Side-chain changes in a minibinder designed against a HORMA domain protein

Target, a HORMA domain-containing protein from Rhabditida: MTDTKTKGSISLKGSAQLVQEFFHYGINSILYQRGLYPGDTFKREKKYGLTLLVTNDSKLQQFLEPLLKQVEC

Starting binder, 88 residues: SKEIKKALKEFNKADKDPNMKKMGKLLEEAYEEKSSKNKKKIIKLIKLLIKLLTLPKEPYKYEYGGAPFSKEEYKILMEIRDTMKQLN

Here is the predicted structure of the unmutated complex.
Amino acid sequence: MTDTKTKGSISLKGSAQLVQEFFHYGINSILYQRGLYPGDTFKREKKYGLTLLVTNDSKLQQFLEPLLKQVEC
Amino acid sequence: SKEIKKALKEFNKADKDPNMKKMGKLLEEAYEEKSSKNKKKIIKLIKLLIKLLTLPKEPYKYEYGGAPFSKEEYKILMEIRDTMKQLN
Repeated sequence: MTDTKTKGSISLKGSAQLVQEFFHYGINSILYQRGLYPGDTFKREKKYGLTLLVTNDSKLQQFLEPLLKQVEC
Repeated sequence: SKEIKKALKEFNKADKDPNMKKMGKLLEEAYEEKSSKNKKKIIKLIKLLIKLLTLPKEPYKYEYGGAPFSKEEYKILMEIRDTMKQLN
């Protein structure tokens, strides 16, 4: 049994930022799986001790920024 | 929350990425204890992701928002945007 906690997960309790990040990575995962973009346009990013998909395509990045409200991340 | 856990369970049936499953656990733990003003909105957002992932693929794409999304995909993404803006 592994109780995986990062400093970020404790400080993010009830946080809108964690919600926004979940949906950011979730949308990227969906776009990868549905094959809308070639798989080599995605990179893996390490956060919360996890390896998560993010797009490296600038058009898609520009589309996703206003969706997620959080430009500074 | 049991409702968030149930919604994430349905999402994990469709998205098999184990890293996304673990990310879902972090979300569940962040909203575990008390009902939150955002709880219903989070559940709605998870259901929109499931709908986005499970839409039928179409042979033609329109370029909505500079990406090759179908009309239905774009509508779902805009609803995600609007719901995200309502988070407290």

The site centred on a target helix bearing the hydrophobic Val19, Phe22, Phe23, Ile27 and Ile30, followed by the polar Gln33 and Arg34. A target strand around Leu50 and a second helix bearing Phe63 flanked it. All structures and binding outcomes were computed, and none was measured. Each design was compared with the parent sequence, the best obtained up to that point, and changes were discarded unless noted.

In the L49A design, the predicted interaction with the target was preserved. Shortening this side chain in binder helix 3 gave up target Ile30 but kept Phe23. Binder Leu52 and Leu53 also covered Ile30, which may have cushioned the loss.

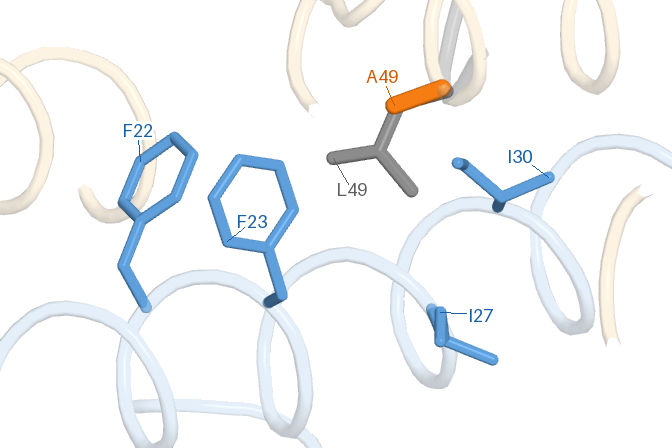
L49A near target Phe23 and Ile30, with the old side chain gray, the new one orange and target residues blue. The close-ups each come from a single predicted structure, whose polar contacts are dashed; only those that persist from model to model count as bonds in the text.

Between the parent sequence and M23R, the better predicted binder was the parent. Met23, in binder helix 2, lay among target Glu21, Phe22, Tyr25, Tyr48, Leu50 and Leu52. Arginine formed a salt bridge with Glu21 but lost Tyr48, and the ion pair probably did not repay placing a charge in such hydrophobic surroundings.

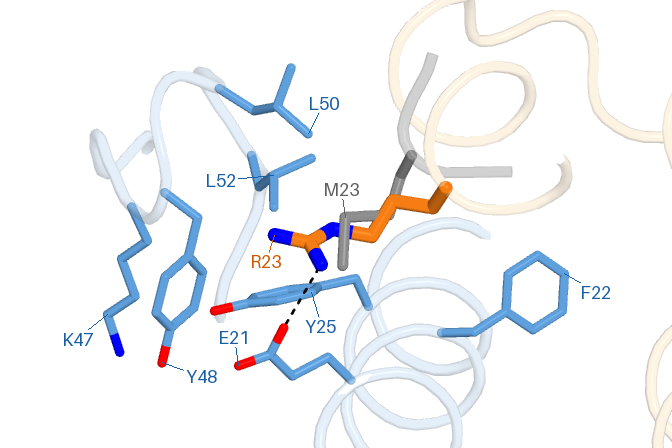
M23R with target Glu21, Phe22, Tyr25 and Tyr48.

P56K was predicted to bind about as tightly as the parent sequence. Both proline and lysine at this loop position only grazed target Arg34.

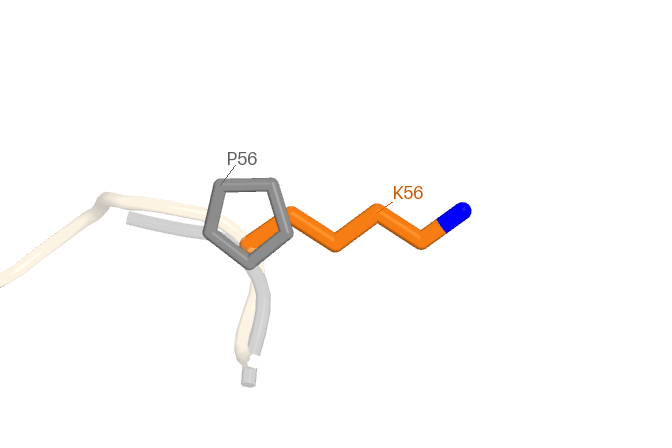
P56K, with no target residue close enough to draw.

For K22R, modelled binding probably persisted unchanged. Both long, basic side chains rested against target Leu50 from binder helix 2.

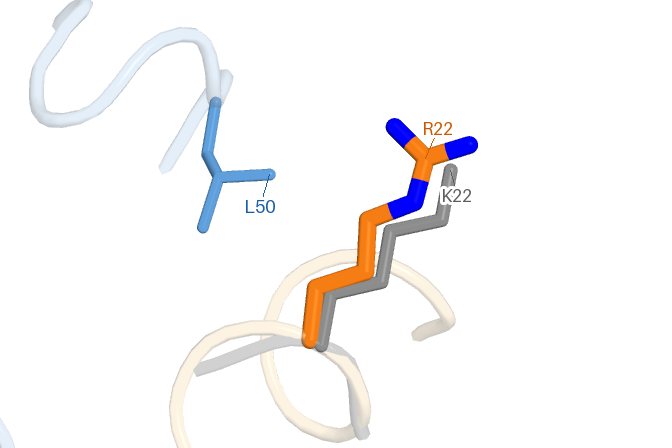
K22R beside target Leu50.

With L55Q+A67P, the computed interaction was maintained. Binder loop residue 55 still hydrogen-bonded to target Arg34 through its backbone. Strand residue Pro67 reached target Phe63, which alanine had not, while binder Met78 lost that contact.

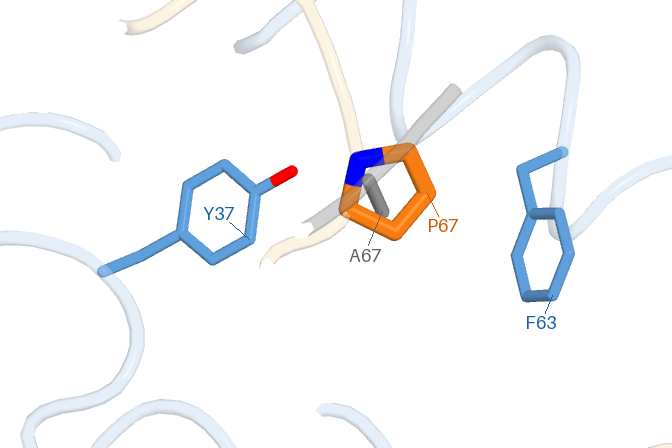
A67P with target Tyr37 and Phe63.

Neither D15R nor the parent sequence was the better predicted binder. Arginine in this binder loop kept the aspartate's hydrogen bonds to target Ser29 and Gln33 and added packing against Gln33, so the sign of the charge seemed to matter little.

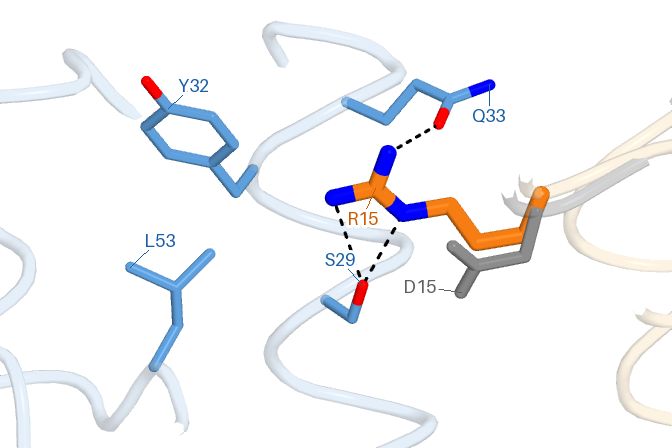
D15R with target Ser29 and Gln33.

L52F was expected to bind about as well as the parent sequence. The ring extended from binder helix 3 to target Leu31 while retaining Ile30 and the backbone bond to Arg34. Binder Leu53 and Lys57 lost their hold on Arg34, possibly offsetting the gain.

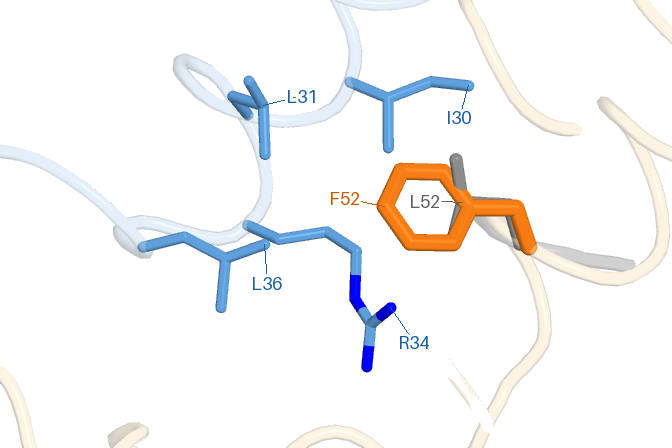
L52F with target Ile30, Leu31 and Arg34.

For D15N, predicted binding improved. Asparagine kept the hydrogen bond to target Gln33 and ceded target Ser29 to binder Asp17, while the backbone of binder Lys16 gained a bond to Gln33. A neutral amide may have allowed a loop arrangement that neither charged residue had produced. This design became the parent sequence.

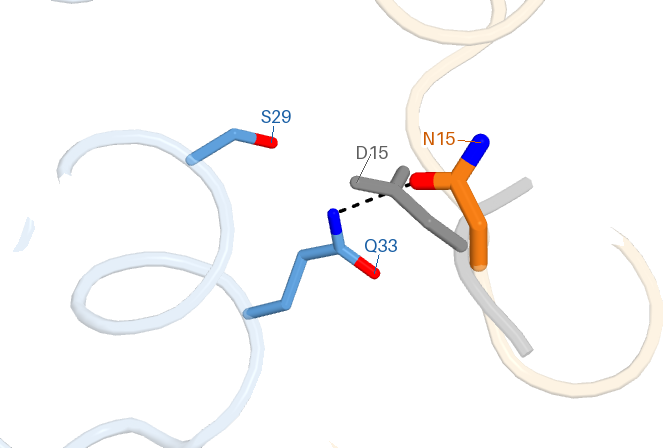
D15N with target Ser29 and Gln33.

In L27F+F69Y, the modelled interaction held steady. Binder Phe27 added target Leu18 to the existing contacts with Val19 and Phe22. Binder Tyr69 lost the phenylalanine's packing against target Leu31, Leu60 and Phe63, perhaps because a hydroxyl suited that nonpolar patch poorly. The two effects may have cancelled.

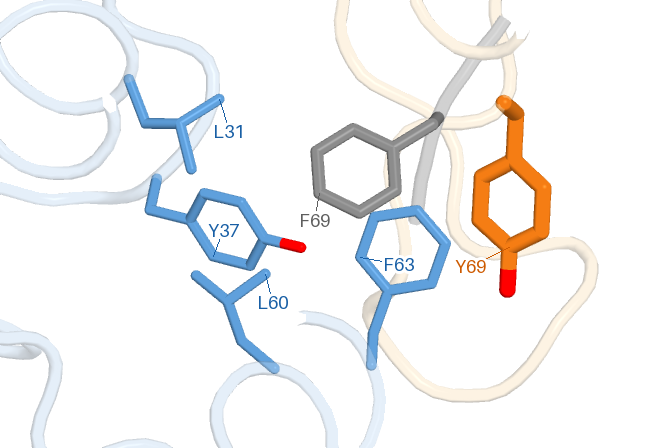
F69Y with target Leu31, Leu60 and Phe63.

Of the parent sequence and Y31A+L55Q, the better predicted binder was the new design. Tyr31, in binder helix 2, had hydrogen-bonded to the backbone of target Gly14 and Ser15 and lain against Gly14 and Val19, whereas alanine made no lasting contact. Binder Gln55 kept its backbone bond to target Arg34, and binder Leu26 gained target Leu18. Removing the ring may have let the helix settle, but neither change was tested alone. Both were carried forward.

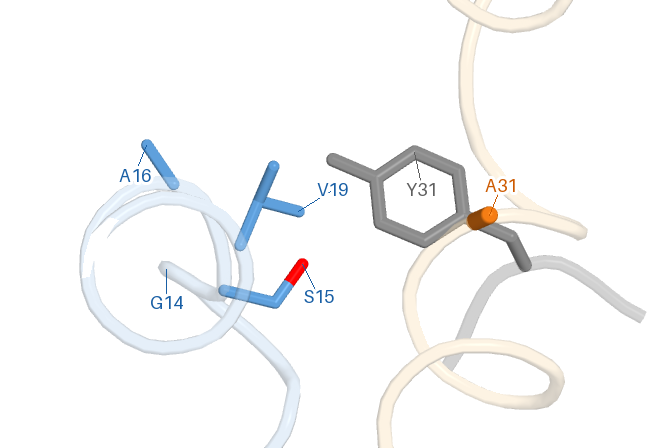
Y31A with target Gly14, Ser15 and Val19.

S36K was predicted to bind as tightly as the parent sequence, or nearly so. Neither side chain at this position in binder helix 3 engaged the target consistently.

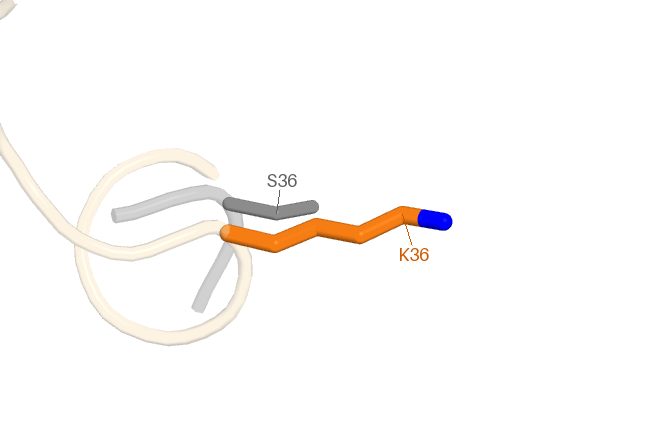
S36K, with no target residue within drawing range.

For N19F, computed binding deteriorated. Asn19, in binder helix 2, had hydrogen-bonded to the backbone of target Thr51. Phenylalanine packed against Leu50 and Thr51 but could not form that bond, which probably left a polar group on the strand unsatisfied.

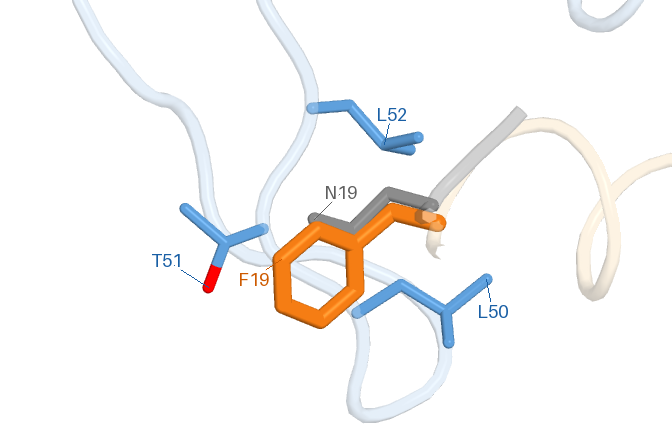
N19F with target Leu50 and Thr51.

In the N15D design, the predicted interaction was weakened. Aspartate reclaimed target Ser29, and the bonds from binder Lys16 to target Gln33 and from binder Asp17 to Ser29 disappeared. This reversal supported the earlier reading of the loop.

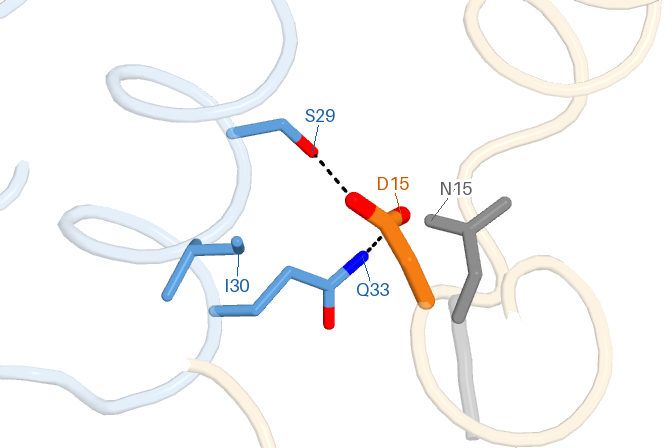
N15D with target Ser29 and Gln33.

Between the parent sequence and L45V+Y60V, the predictions favored the parent. Val45, in binder helix 3, still touched target Phe23, though with a shorter side chain, and binder loop residue 60 lost its packing against target Leu36. Either change could have been responsible.

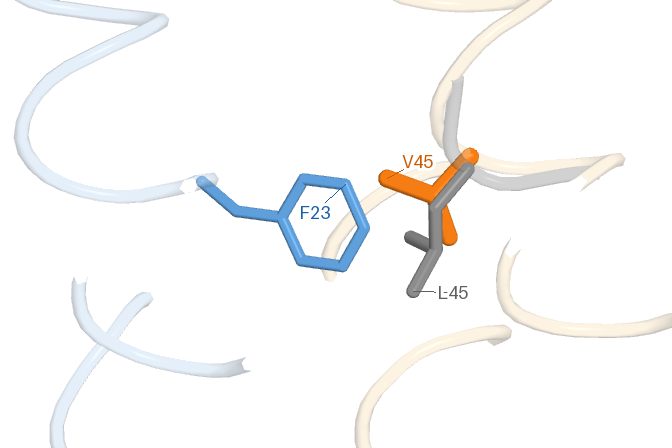
L45V beside target Phe23.

Q55E+I80L was predicted to bind less tightly than the parent sequence. Binder Glu55 retained the backbone bond to target Arg34, and Leu80, in binder helix 4, still met target Ile27. Binder Leu53 lost target Gln33, but the contacts offered no clear explanation.

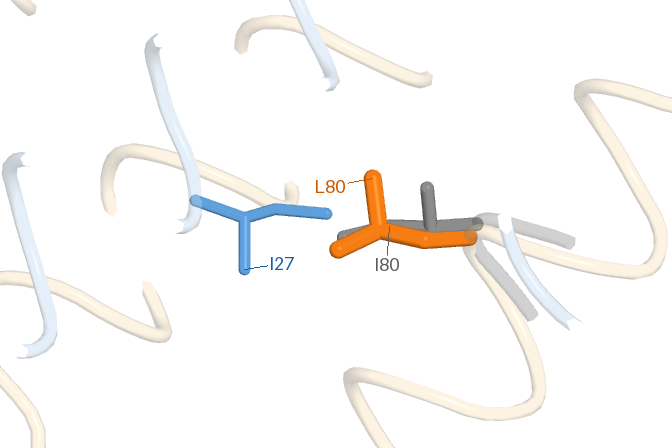
I80L beside target Ile27.

For F11D+L27I, predicted binding deteriorated sharply. The complex could not be modelled reliably, so the new contacts were unknown. Binder Phe11 had only brushed target Ile30, while binder Leu27 had packed against target Val19 and Phe22. A charge replacing an aromatic ring in helix 1, or a β-branched residue in helix 2, could have disturbed the fold or the fit.

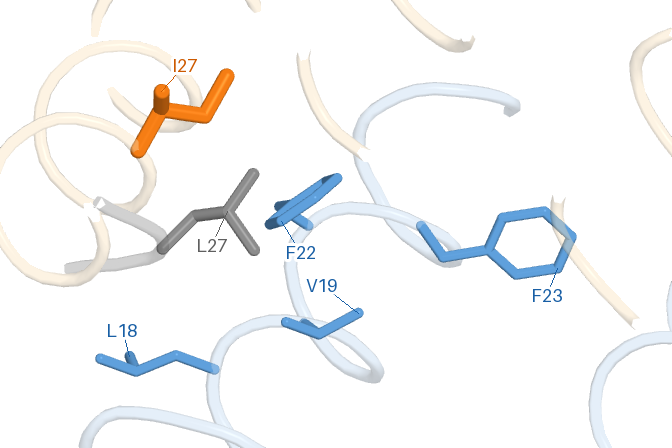
L27I with target Val19 and Phe22.

With Y60N, the modelled interaction was preserved. The tyrosine's contact with target Leu36 was lost and appeared dispensable. This cast suspicion on L45V in the earlier pair, although valine at position 60 might have behaved differently from asparagine.

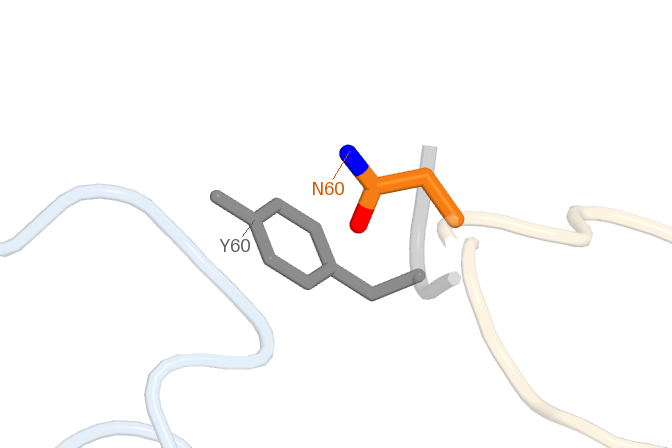
Y60N, with the old binder laid onto the new pose and no target residue close enough to draw.

When K22R was retried on the current parent sequence, neither emerged as the better predicted binder. Arginine again took over the lysine's contact with target Leu50.

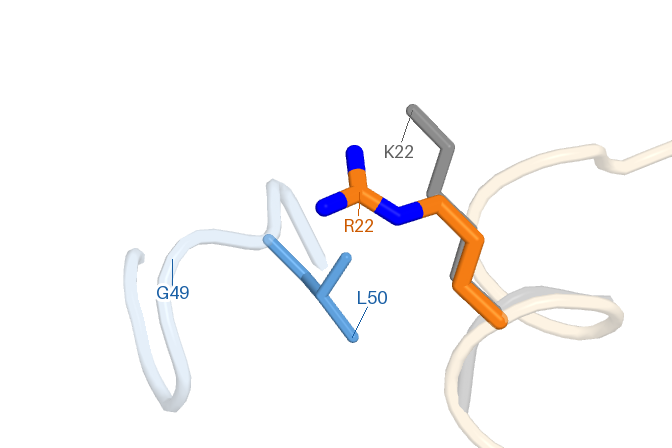
K22R with target Gly49 and Leu50.

P68I was predicted to bind more tightly than the parent sequence. Pro68, in a binder strand, had packed against target Tyr37, whereas isoleucine formed a backbone hydrogen bond to it. Proline lacks an amide hydrogen, so replacing it plausibly freed the strand to pair with the target. Binder Glu73 and Met78 also gained contacts with target Leu36 and Phe63, respectively. The change was kept.

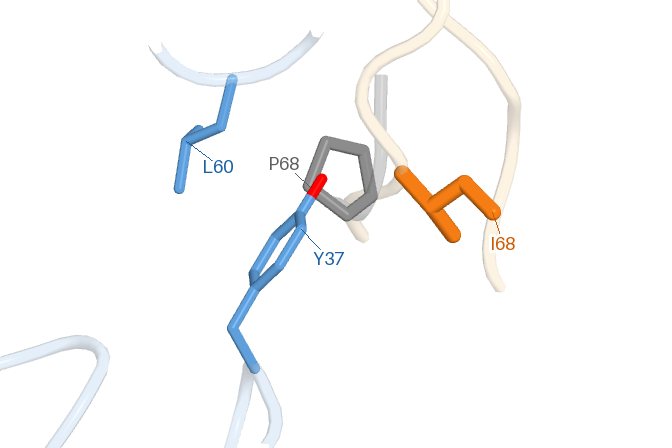
P68I with target Tyr37 and Leu60.

The best design overall was D15N+Y31A+L55Q+P68I, which had a confidently modelled interface and was predicted to bind far better than the starting binder: SKEIKKALKEFNKANKDPNMKKMGKLLEEAAEEKSSKNKKKIIKLIKLLIKLLTQPKEPYKYEYGGAIFSKEEYKILMEIRDTMKQLN

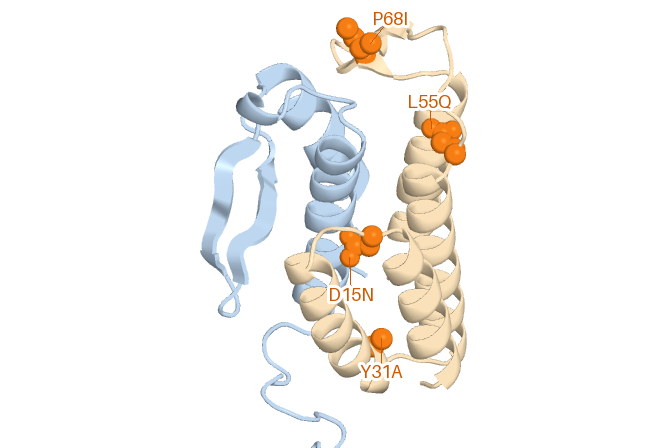
The final complex, with the target pale blue, the binder pale orange and side chains that differ from the start as orange spheres.

Taken together, the predictions favored a hydrophobic centre bordered by well-placed hydrogen bonds. Binder Leu8, Met20, Met23 and Leu27 covered target Phe22, binder Leu45, Ile46, Leu49 and Met84 covered target Phe23, and binder Phe69, Tyr74, Leu77 and Met78 surrounded target Phe63. Many of these positions were never varied, but nonpolar side chains appeared to suit them. At the border, the models preferred asparagine at binder position 15 for target Gln33, asparagine at 19 for the backbone of target Thr51, and isoleucine over proline at 68 for a backbone bond to target Tyr37. Binder positions 22, 36, 49, 52, 56 and 60 tolerated the single changes tried, and Ala31 with Gln55 was favored as a pair.

The predictions argued against arginine at binder position 23, phenylalanine at 19 and aspartate at 15, and against the pairs L45V+Y60V, Q55E+I80L and especially F11D+L27I. Extra packing or a new salt bridge did not by itself improve predicted binding.